Substitutions in a nanobody modelled against PTS sugar transporter subunit IIB

The starting design was a nanobody (VHH) modelled with its CDR1 and CDR3 loops against PTS sugar transporter subunit IIB from Chloroflexota, or possibly one domain of that protein. All structures and binding effects here came from computation, and none from experiment.

Target sequence: MTNRTLKILAVCGSGVVSSSMIVTQIKDILGAHNIKVQTFELMPQMVKSHLERNEADLVVATTKVPGDIDIPIINAVALLSGMGKEQFVEELVTTAKKILDEGNGG

Starting nanobody: QVQLVESGGGSVQPGGSLRLSCVVSGWTDWINAVGWFRQVPGKGLEWVSGISVDDGTTYYADSVKGRFTISQDNAKNTVYLQMNSLKPEDTAMYYCAASLGEVRKRRAYLYWGKGTQVTVSS

Predicted starting complex, target first:
């Protein structure tokens, strides 16, 4: 029933697509599975330094993220292109549930 | 979609050798590392070895250093684990996995194979 809030770093490059668009879709997708999320919108180059000072569970990105990132990264390009969105949804939901299960002692 | 298939497991006597293979399909330039994990029944997953795909740097758990060698072929779609001087404690289900980030952290690995059994017994 009640799960802890999942912390997600939403990452897009500047310019064409803002991370706010993918945040809306992440919340819709995970909300349909009763998963609460807190999102943080970051530029790709800020992810590593953000994680040095803050905890997060997952990166959802439309561009490659530099550095040795020690949490899972999901490729969200399907949200931009519309191709392969069903697979992205399955990967996002499966990963979110796995993280929440492991965080609760697995 | 990234998929990994392990092969090469089997039974061998102590001191023997096996070579595991991991064939990766759906390879993308987002893949940063391929690694091997193992699980003894009743215990958790243990990271064994990993390779950073872009520069070929290899990493090993202390328990396997000097006995196991991870490598990738020129096509970079196949990763190998050469296991020499095998011991009974190496008996486990071996899994290949891929990470879009860190090579040594289990939680960074999102894509997993189904595993291949290695049994070391006399």
């Amino acid at each position: 029933m009640t799960n802890r809030t999942l912390k997600i770093l939403a990452v897009c490059g500047s310019g064409v697509v803002s991370s706010s668009m993918i945040v809306t879709q992440i919340k819709d997708i995970l909300g349909a599975h009763n998963i609460k999320v807190q999102t943080f919108e970051l530029m790709p180059q800020m992810v590593k330094s953000h994680l040095e000072r803050n905890e997060a569970d997952l990166v959802v990105a439309t561009t490659k993220v530099p550095g040795d990132i020690d949490i899972p990264i999901i490729n969200a390009v399907a949200l931009l292109s519309g191709m392969g969105k069903e697979q992205f949804v399955e990967e996002l939901v499966t990963t979110a549930k796995k993280i929440l299960d492991e965080g609760n002692g697995g | 979609q990234v998929q990994l298939v392990e092969s090469g497991g089997g039974s061998v006597q102590p001191g023997g050798s096996l070579r595991l293979s991991c064939v990766v399909s759906g390879w993308t330039d987002w893949i940063n590392a391929v690694g091997w994990f193992r699980q003894v029944p009743g215990k958790g997953l243990e990271w064994v070895s990993g390779i950073s795909v872009d520069d070929g740097t290899t990493y090993y758990a202390d328990s396997v250093k000097g006995r196991f060698t991870i490598s990738q072929d020129n096509a970079k779609n196949t990763v190998y684990l050469q296991m020499n001087s095998l011991k009974p404690e190496d008996t486990a289900m071996y899994y290949c996995a891929a990470s879009l980030g860190e090579v040594r952290k289990r939680r960074a690995y999102l894509y997993w194979g189904k595993g291949t059994q290695v049994t070391v017994s006399s």

Residues are numbered sequentially along each chain, not by an antibody scheme. In CDR1, Trp30 lay against the target's Ala61, Thr62, Thr63, Lys64 and Asn75, while Asp29 made a backbone hydrogen bond to Lys64. In CDR3, Glu102, Lys105, Arg107 and Ala108 gathered around the target loop carrying Asp68 and Asp70. Leu100 touched the target's Ile73, Leu110 its Pro72 and Thr95, and Tyr111 its helical Glu91. This design was the first running best.

Design 1. With alanine 108 changed to tryptophan, the predicted bond with the target was far weaker than in the running best. The nanobody's Ala108 had rested against the target's Asp70, and the variant could not be placed reliably. A large indole probably did not fit where a methyl group had sat.

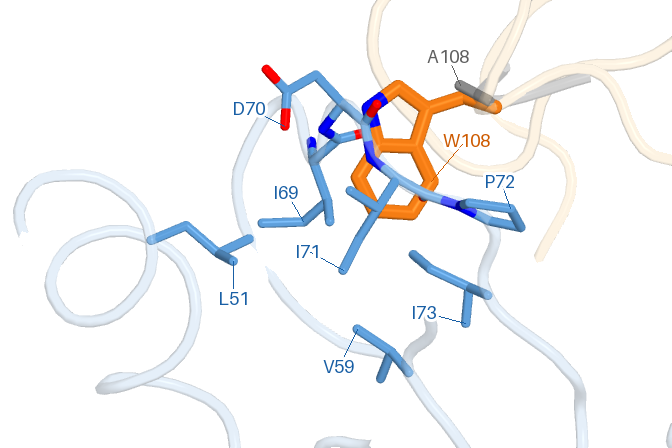
Alanine 108 to tryptophan, overlaid on the earlier pose near target Ile69 to Ile73, with the old side chain gray, the new one orange and target residues blue. Each close-up shows one of several predicted models, with close polar atoms joined by dashes; the text goes by what most predictions agree on, which may be fewer bonds.

Design 2. Arginine 107 went to lysine, and predicted binding trailed that of the running best by a wide margin. Arg107 had made both a salt bridge with the target's Asp70 and a hydrogen bond to its backbone. Lysine kept the charge but gave no dependable pose, suggesting that arginine's reach and flat array of hydrogen-bond donors mattered.

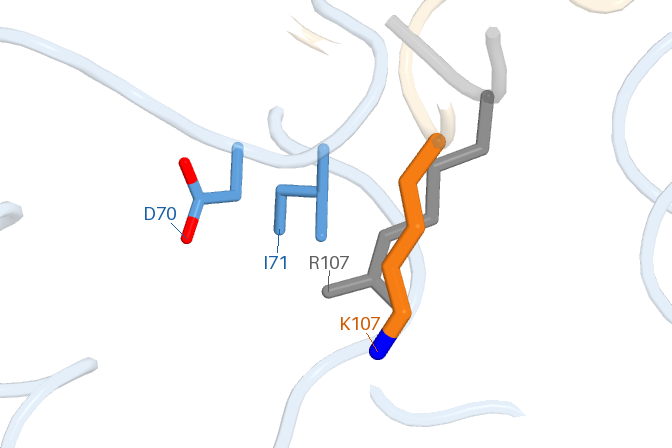
Arginine 107 to lysine, with target Asp70 and Ile71.

Design 3. In terms of predicted binding, tryptophan 30 to phenylalanine was a large step backward from the running best. Trp30 had spanned the target's Ala61 to Lys64 and Asn75, whereas the variant had no convincing placement. The smaller ring may have covered too little of that patch.

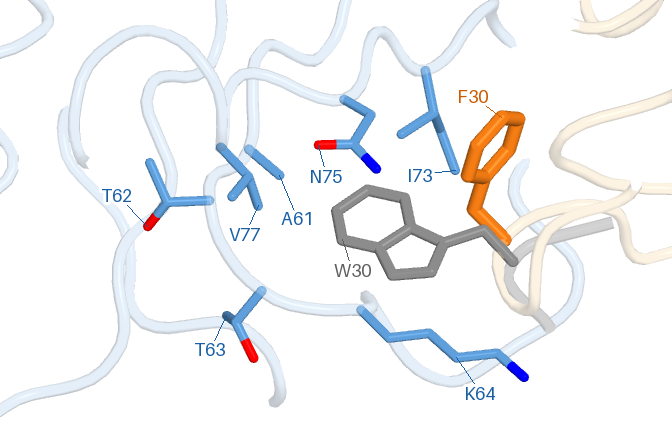
Tryptophan 30 to phenylalanine, overlaid on the earlier pose beside target Ala61 to Lys64 and Asn75.

Design 4. In the alanine 108 to threonine variant, the modelled bond with the target was far stronger than in the running best. Threonine kept the contact with the target's Asp70 and also reached Ile71, so a little extra bulk apparently improved the fit. Elsewhere, the nanobody's Asn32 gained a hydrogen bond to the target's Asp68, and an internal salt bridge between Arg106 and Glu102 was lost. This became the running best, carrying Thr108 forward.

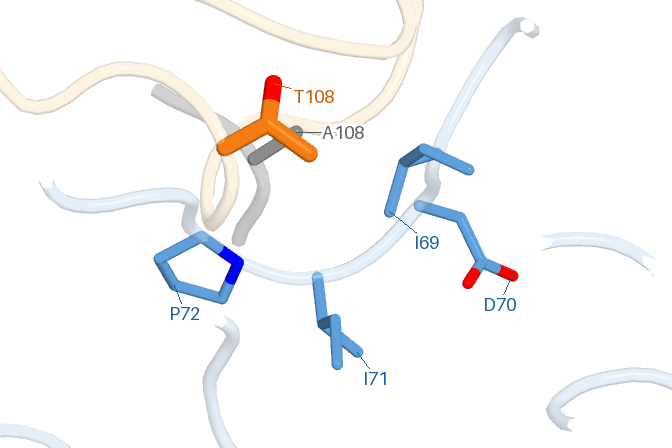
Alanine 108 to threonine, with target Ile69 to Pro72.

Design 5. Tryptophan 30 was changed to histidine, and computed binding fell far short of the running best. No trustworthy pose emerged to replace Trp30's fit against the target's Ala61 to Lys64 and Asn75. Histidine retains a ring NH, but it is smaller and more polar and probably could not supply the same surface.

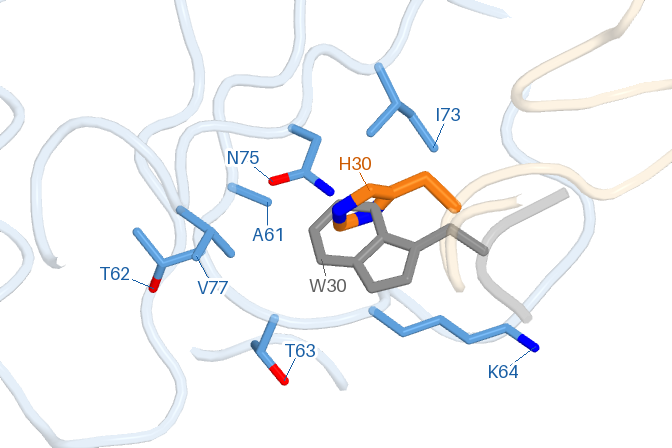
Tryptophan 30 to histidine, overlaid on the earlier pose beside target Ala61 to Lys64 and Asn75.

Design 6. Tryptophan 30 to leucine was predicted to be a major setback for binding relative to the running best. The variant's position on the target was uncertain. Hydrophobicity alone seemed insufficient for the patch Trp30 had covered, since leucine offers no broad, flat face.

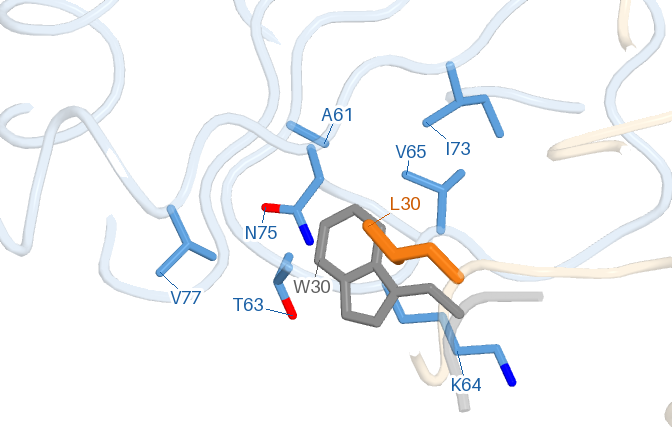
Tryptophan 30 to leucine, overlaid on the earlier pose near target Ala61, Thr63, Lys64 and Asn75.

Design 7. With leucine 110 changed to glutamine, the expected bond was much weaker than in the running best. Both side chains touched the target's Pro72, but the hydrogen bond from the nanobody's Asn32 to the target's Asp68 disappeared. A polar amide is plausibly a poorer partner for proline's nonpolar ring, though the contacts only partly explain so large a drop.

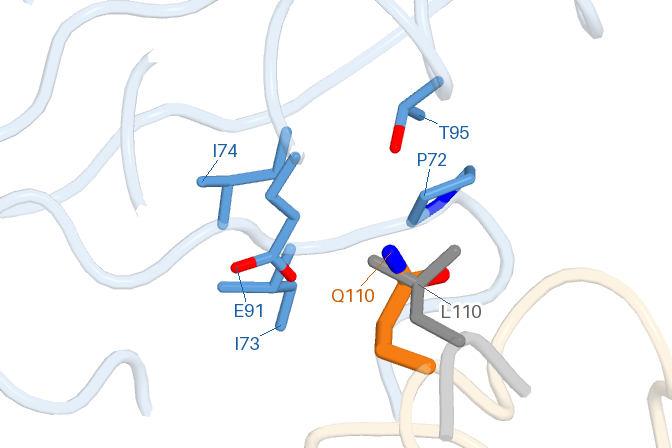
Leucine 110 to glutamine, with target Pro72 to Ile74, Glu91 and Thr95.

Design 8. Arginine 107 to lysine was tried with Thr108 present, and predicted binding lagged far behind that of the running best. As in design 2, giving up arginine's two interactions with the target's Asp70 left no reliable pose. The better fit next door did not make lysine an adequate substitute.

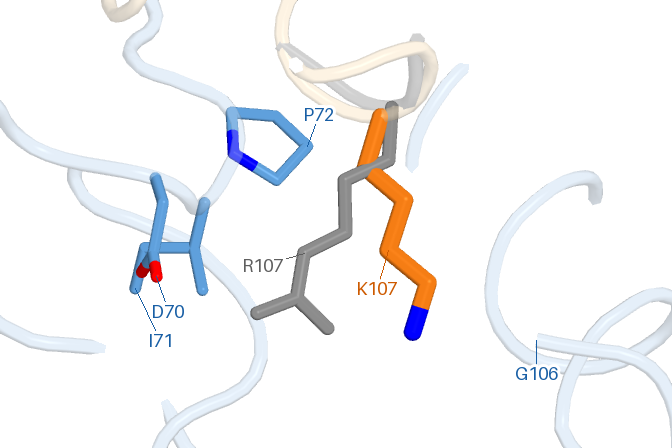
Arginine 107 to lysine, with target Asp70 to Pro72.

Design 9. For computed binding, tryptophan 30 to phenylalanine on the Thr108 background was a long step back from the running best. The nanobody shifted, and Phe30 left the tryptophan's patch for the target's Ile74, Gln87 and Glu91. Three other nanobody contacts went too: Asp29 with Lys64, Asn32 with Asp68 and Leu100 with Ile73. This suggested that Trp30 helped hold the whole orientation.

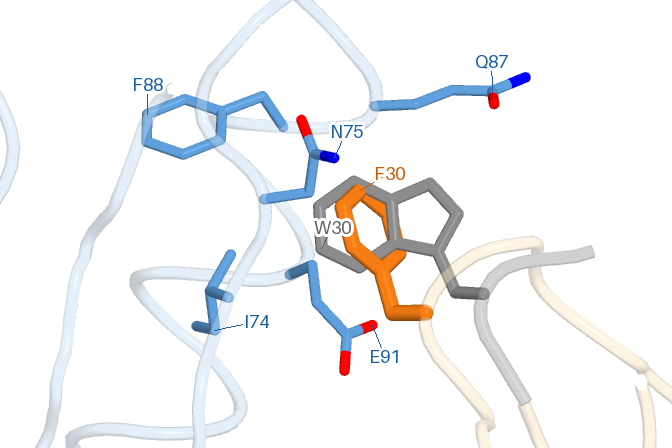
Tryptophan 30 to phenylalanine, with the old binder overlaid on the new pose near target Ile74, Gln87 and Glu91.

Design 10. In the arginine 107 to serine variant, the predicted bond was far weaker than in the running best. The complex could not be modelled with confidence. Serine is uncharged and presumably too short to reproduce either of arginine's interactions with the target's Asp70.

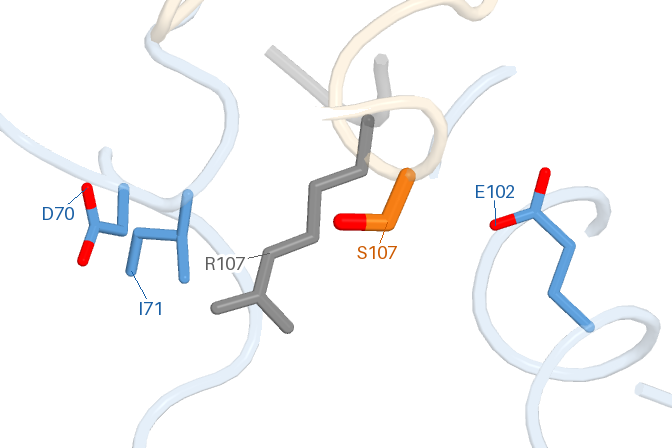
Arginine 107 to serine, with target Asp70 and Ile71.

Design 11. Leucine 100 went to isoleucine, and modelled binding came in well below that of the running best. Leu100 had leaned on the target's Ile73, but its isomer yielded no settled pose. Branching nearer the backbone may have disturbed CDR3, although that single contact does not explain the size of the loss.

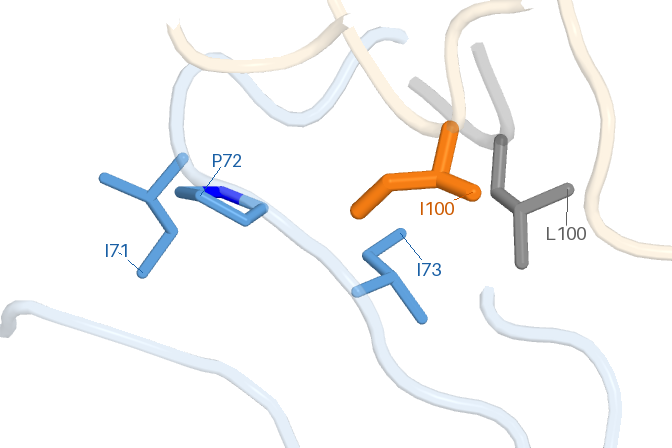
Leucine 100 to isoleucine, overlaid on the earlier pose beside target Ile71 to Ile73.

Design 12. In predicted binding, leucine 110 to arginine was a large step down from the running best. Arg110 left the target's Pro72 and formed a salt bridge with Glu91, while the nanobody's Tyr111 lost both its hydrogen bond and its packing with that glutamate. The new charge pair apparently displaced more useful contacts. As with glutamine, a polar side chain served this position poorly.

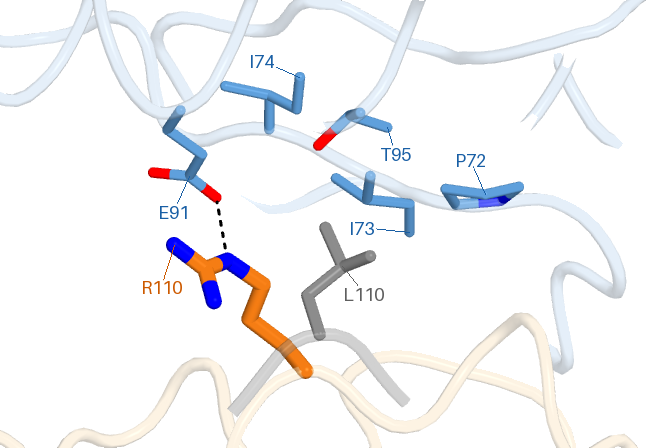
Leucine 110 to arginine, with target Pro72 to Ile74, Glu91 and Thr95.

Design 13. With the nanobody's glutamate 102 changed to asparagine, the computed bond was stronger than in the running best. Glu102 had put a negative charge close to the target's Asp68. Asparagine kept the contacts with Asp68 and Asp70 and the backbone-to-backbone hydrogen bond with Ile69, and added a hydrogen bond to Asp70. Less repulsion and a new polar contact probably both helped. The nanobody's Arg107 lost its salt bridge but kept its hydrogen bond to the Asp70 backbone. This became the running best, carrying Asn102 and Thr108.

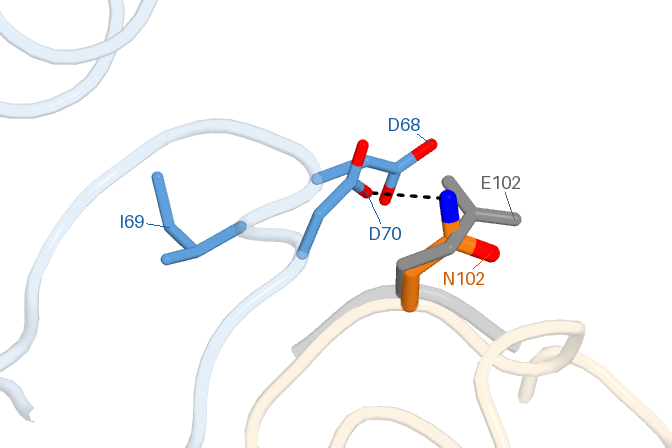
Glutamate 102 to asparagine, with target Asp68, Ile69 and Asp70.

Design 14. Threonine 108 was changed to valine, and predicted binding trailed the running best substantially. Valine still touched the target's Asp70 and Ile71 and added Pro72, but the nanobody's Asn102 no longer packed against Asp70. The two side chains are similar in shape, so threonine's hydroxyl may suit this acidic loop better than a methyl, although no hydrogen bond to the target was identified for it.

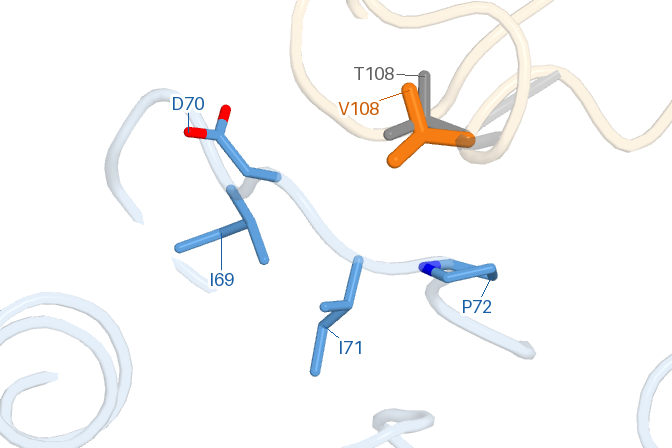
Threonine 108 to valine, with target Ile69 to Pro72.

Design 15. Tryptophan 30 to phenylalanine, now alongside Asn102 and Thr108, was a step backward from the running best in expected binding. The pose moved again, putting Phe30 against the target's Ile74, Gln87, Phe88 and Glu91. New hydrogen bonds joined the nanobody's Leu100 to Ile73 (backbone to backbone), Asn102 to Asp68 and Arg107 to the Ala56 backbone. They apparently did not make up for losing the tryptophan's patch, Asp29's bond to Lys64, and the packing of Leu100 against Ile73 and Asn102 against Asp68.

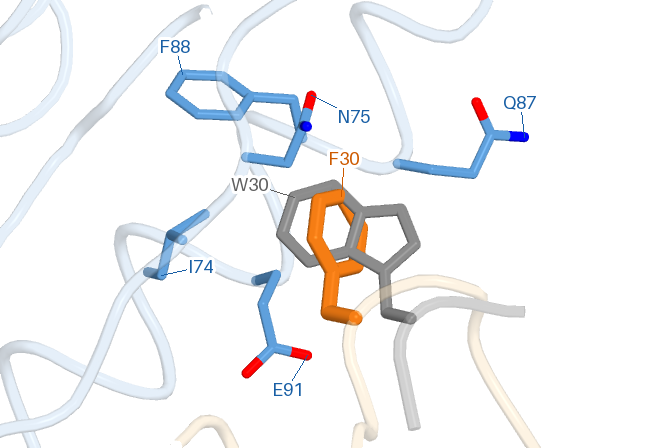
Tryptophan 30 to phenylalanine, with the old binder overlaid on the new pose near target Ile74, Gln87, Phe88 and Glu91.

Design 16. In the tyrosine 111 to aspartate variant, the predicted bond was weaker than in the running best. Tyr111 had lain against the target's Glu91 and hydrogen bonded to it. Asp111, which would be expected to repel a glutamate, instead formed a salt bridge with the target's Lys98, and the pose shifted. The nanobody's Trp30 traded Thr62 for Ile74, and Leu100 gained contact with Pro72 and a backbone hydrogen bond with Ile73. However, its Asp29 and Arg107 lost their hydrogen bonds to Lys64 and Asp70.

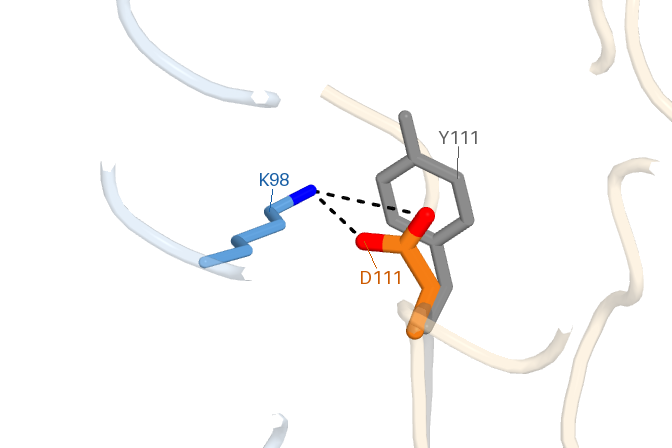
Tyrosine 111 to aspartate, with the old binder overlaid on the new pose beside target Lys98.

Design 17. Asparagine 102 went to leucine, and computed binding fell far behind that of the running best. Asn102 had nestled against the target's Asp68 to Asp70, and its replacement had no credible placement. Leucine is also neutral and similar in size, but its side chain cannot hydrogen bond, so this site seemed to need polarity as well as freedom from negative charge.

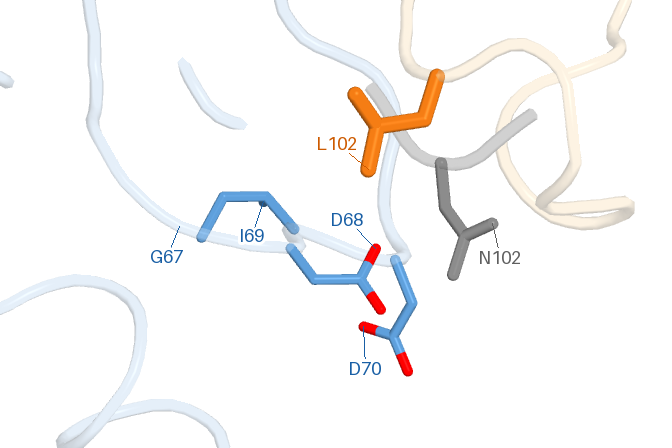
Asparagine 102 to leucine, with target Gly67 to Asp70.

The best overall was design 13, combining alanine 108 to threonine with glutamate 102 to asparagine. It had a confidently modelled interface and was predicted to bind far better than the starting design.

Final nanobody: QVQLVESGGGSVQPGGSLRLSCVVSGWTDWINAVGWFRQVPGKGLEWVSGISVDDGTTYYADSVKGRFTISQDNAKNTVYLQMNSLKPEDTAMYYCAASLGNVRKRRTYLYWGKGTQVTVSS

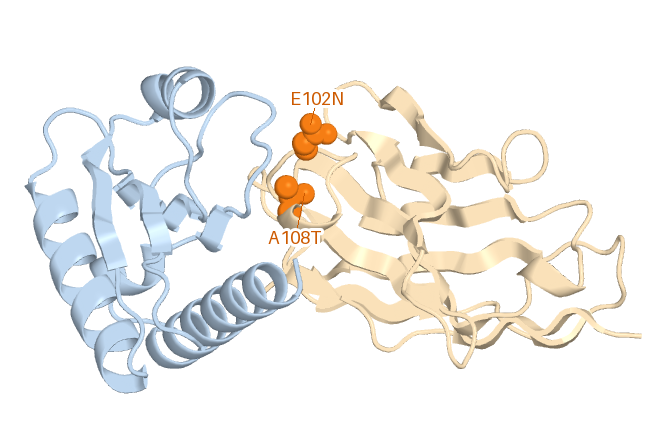
The whole final complex, with the target pale blue, the nanobody pale orange and the substituted side chains Asn102 and Thr108 as orange spheres.

For this target, the predictions favor polar partners around the acidic Asp68 to Asp70 loop: a neutral hydrogen-bonding amide at nanobody position 102, arginine at 107 reaching the Asp70 backbone, and a small, polar threonine at 108. On either side, they favor tryptophan at 30 across the target's Ala61 to Lys64 and Asn75, leucines at 100 and 110 against Ile73 and Pro72, and tyrosine at 111 against Glu91.

They argue against a smaller residue at 30, isoleucine at 100, an acidic or nonpolar side chain at 102, lysine or serine at 107, and tryptophan or valine at 108. They also disfavor polar replacements at 110 and aspartate at 111, even where these create a salt bridge, since those charge pairs came at the expense of existing contacts.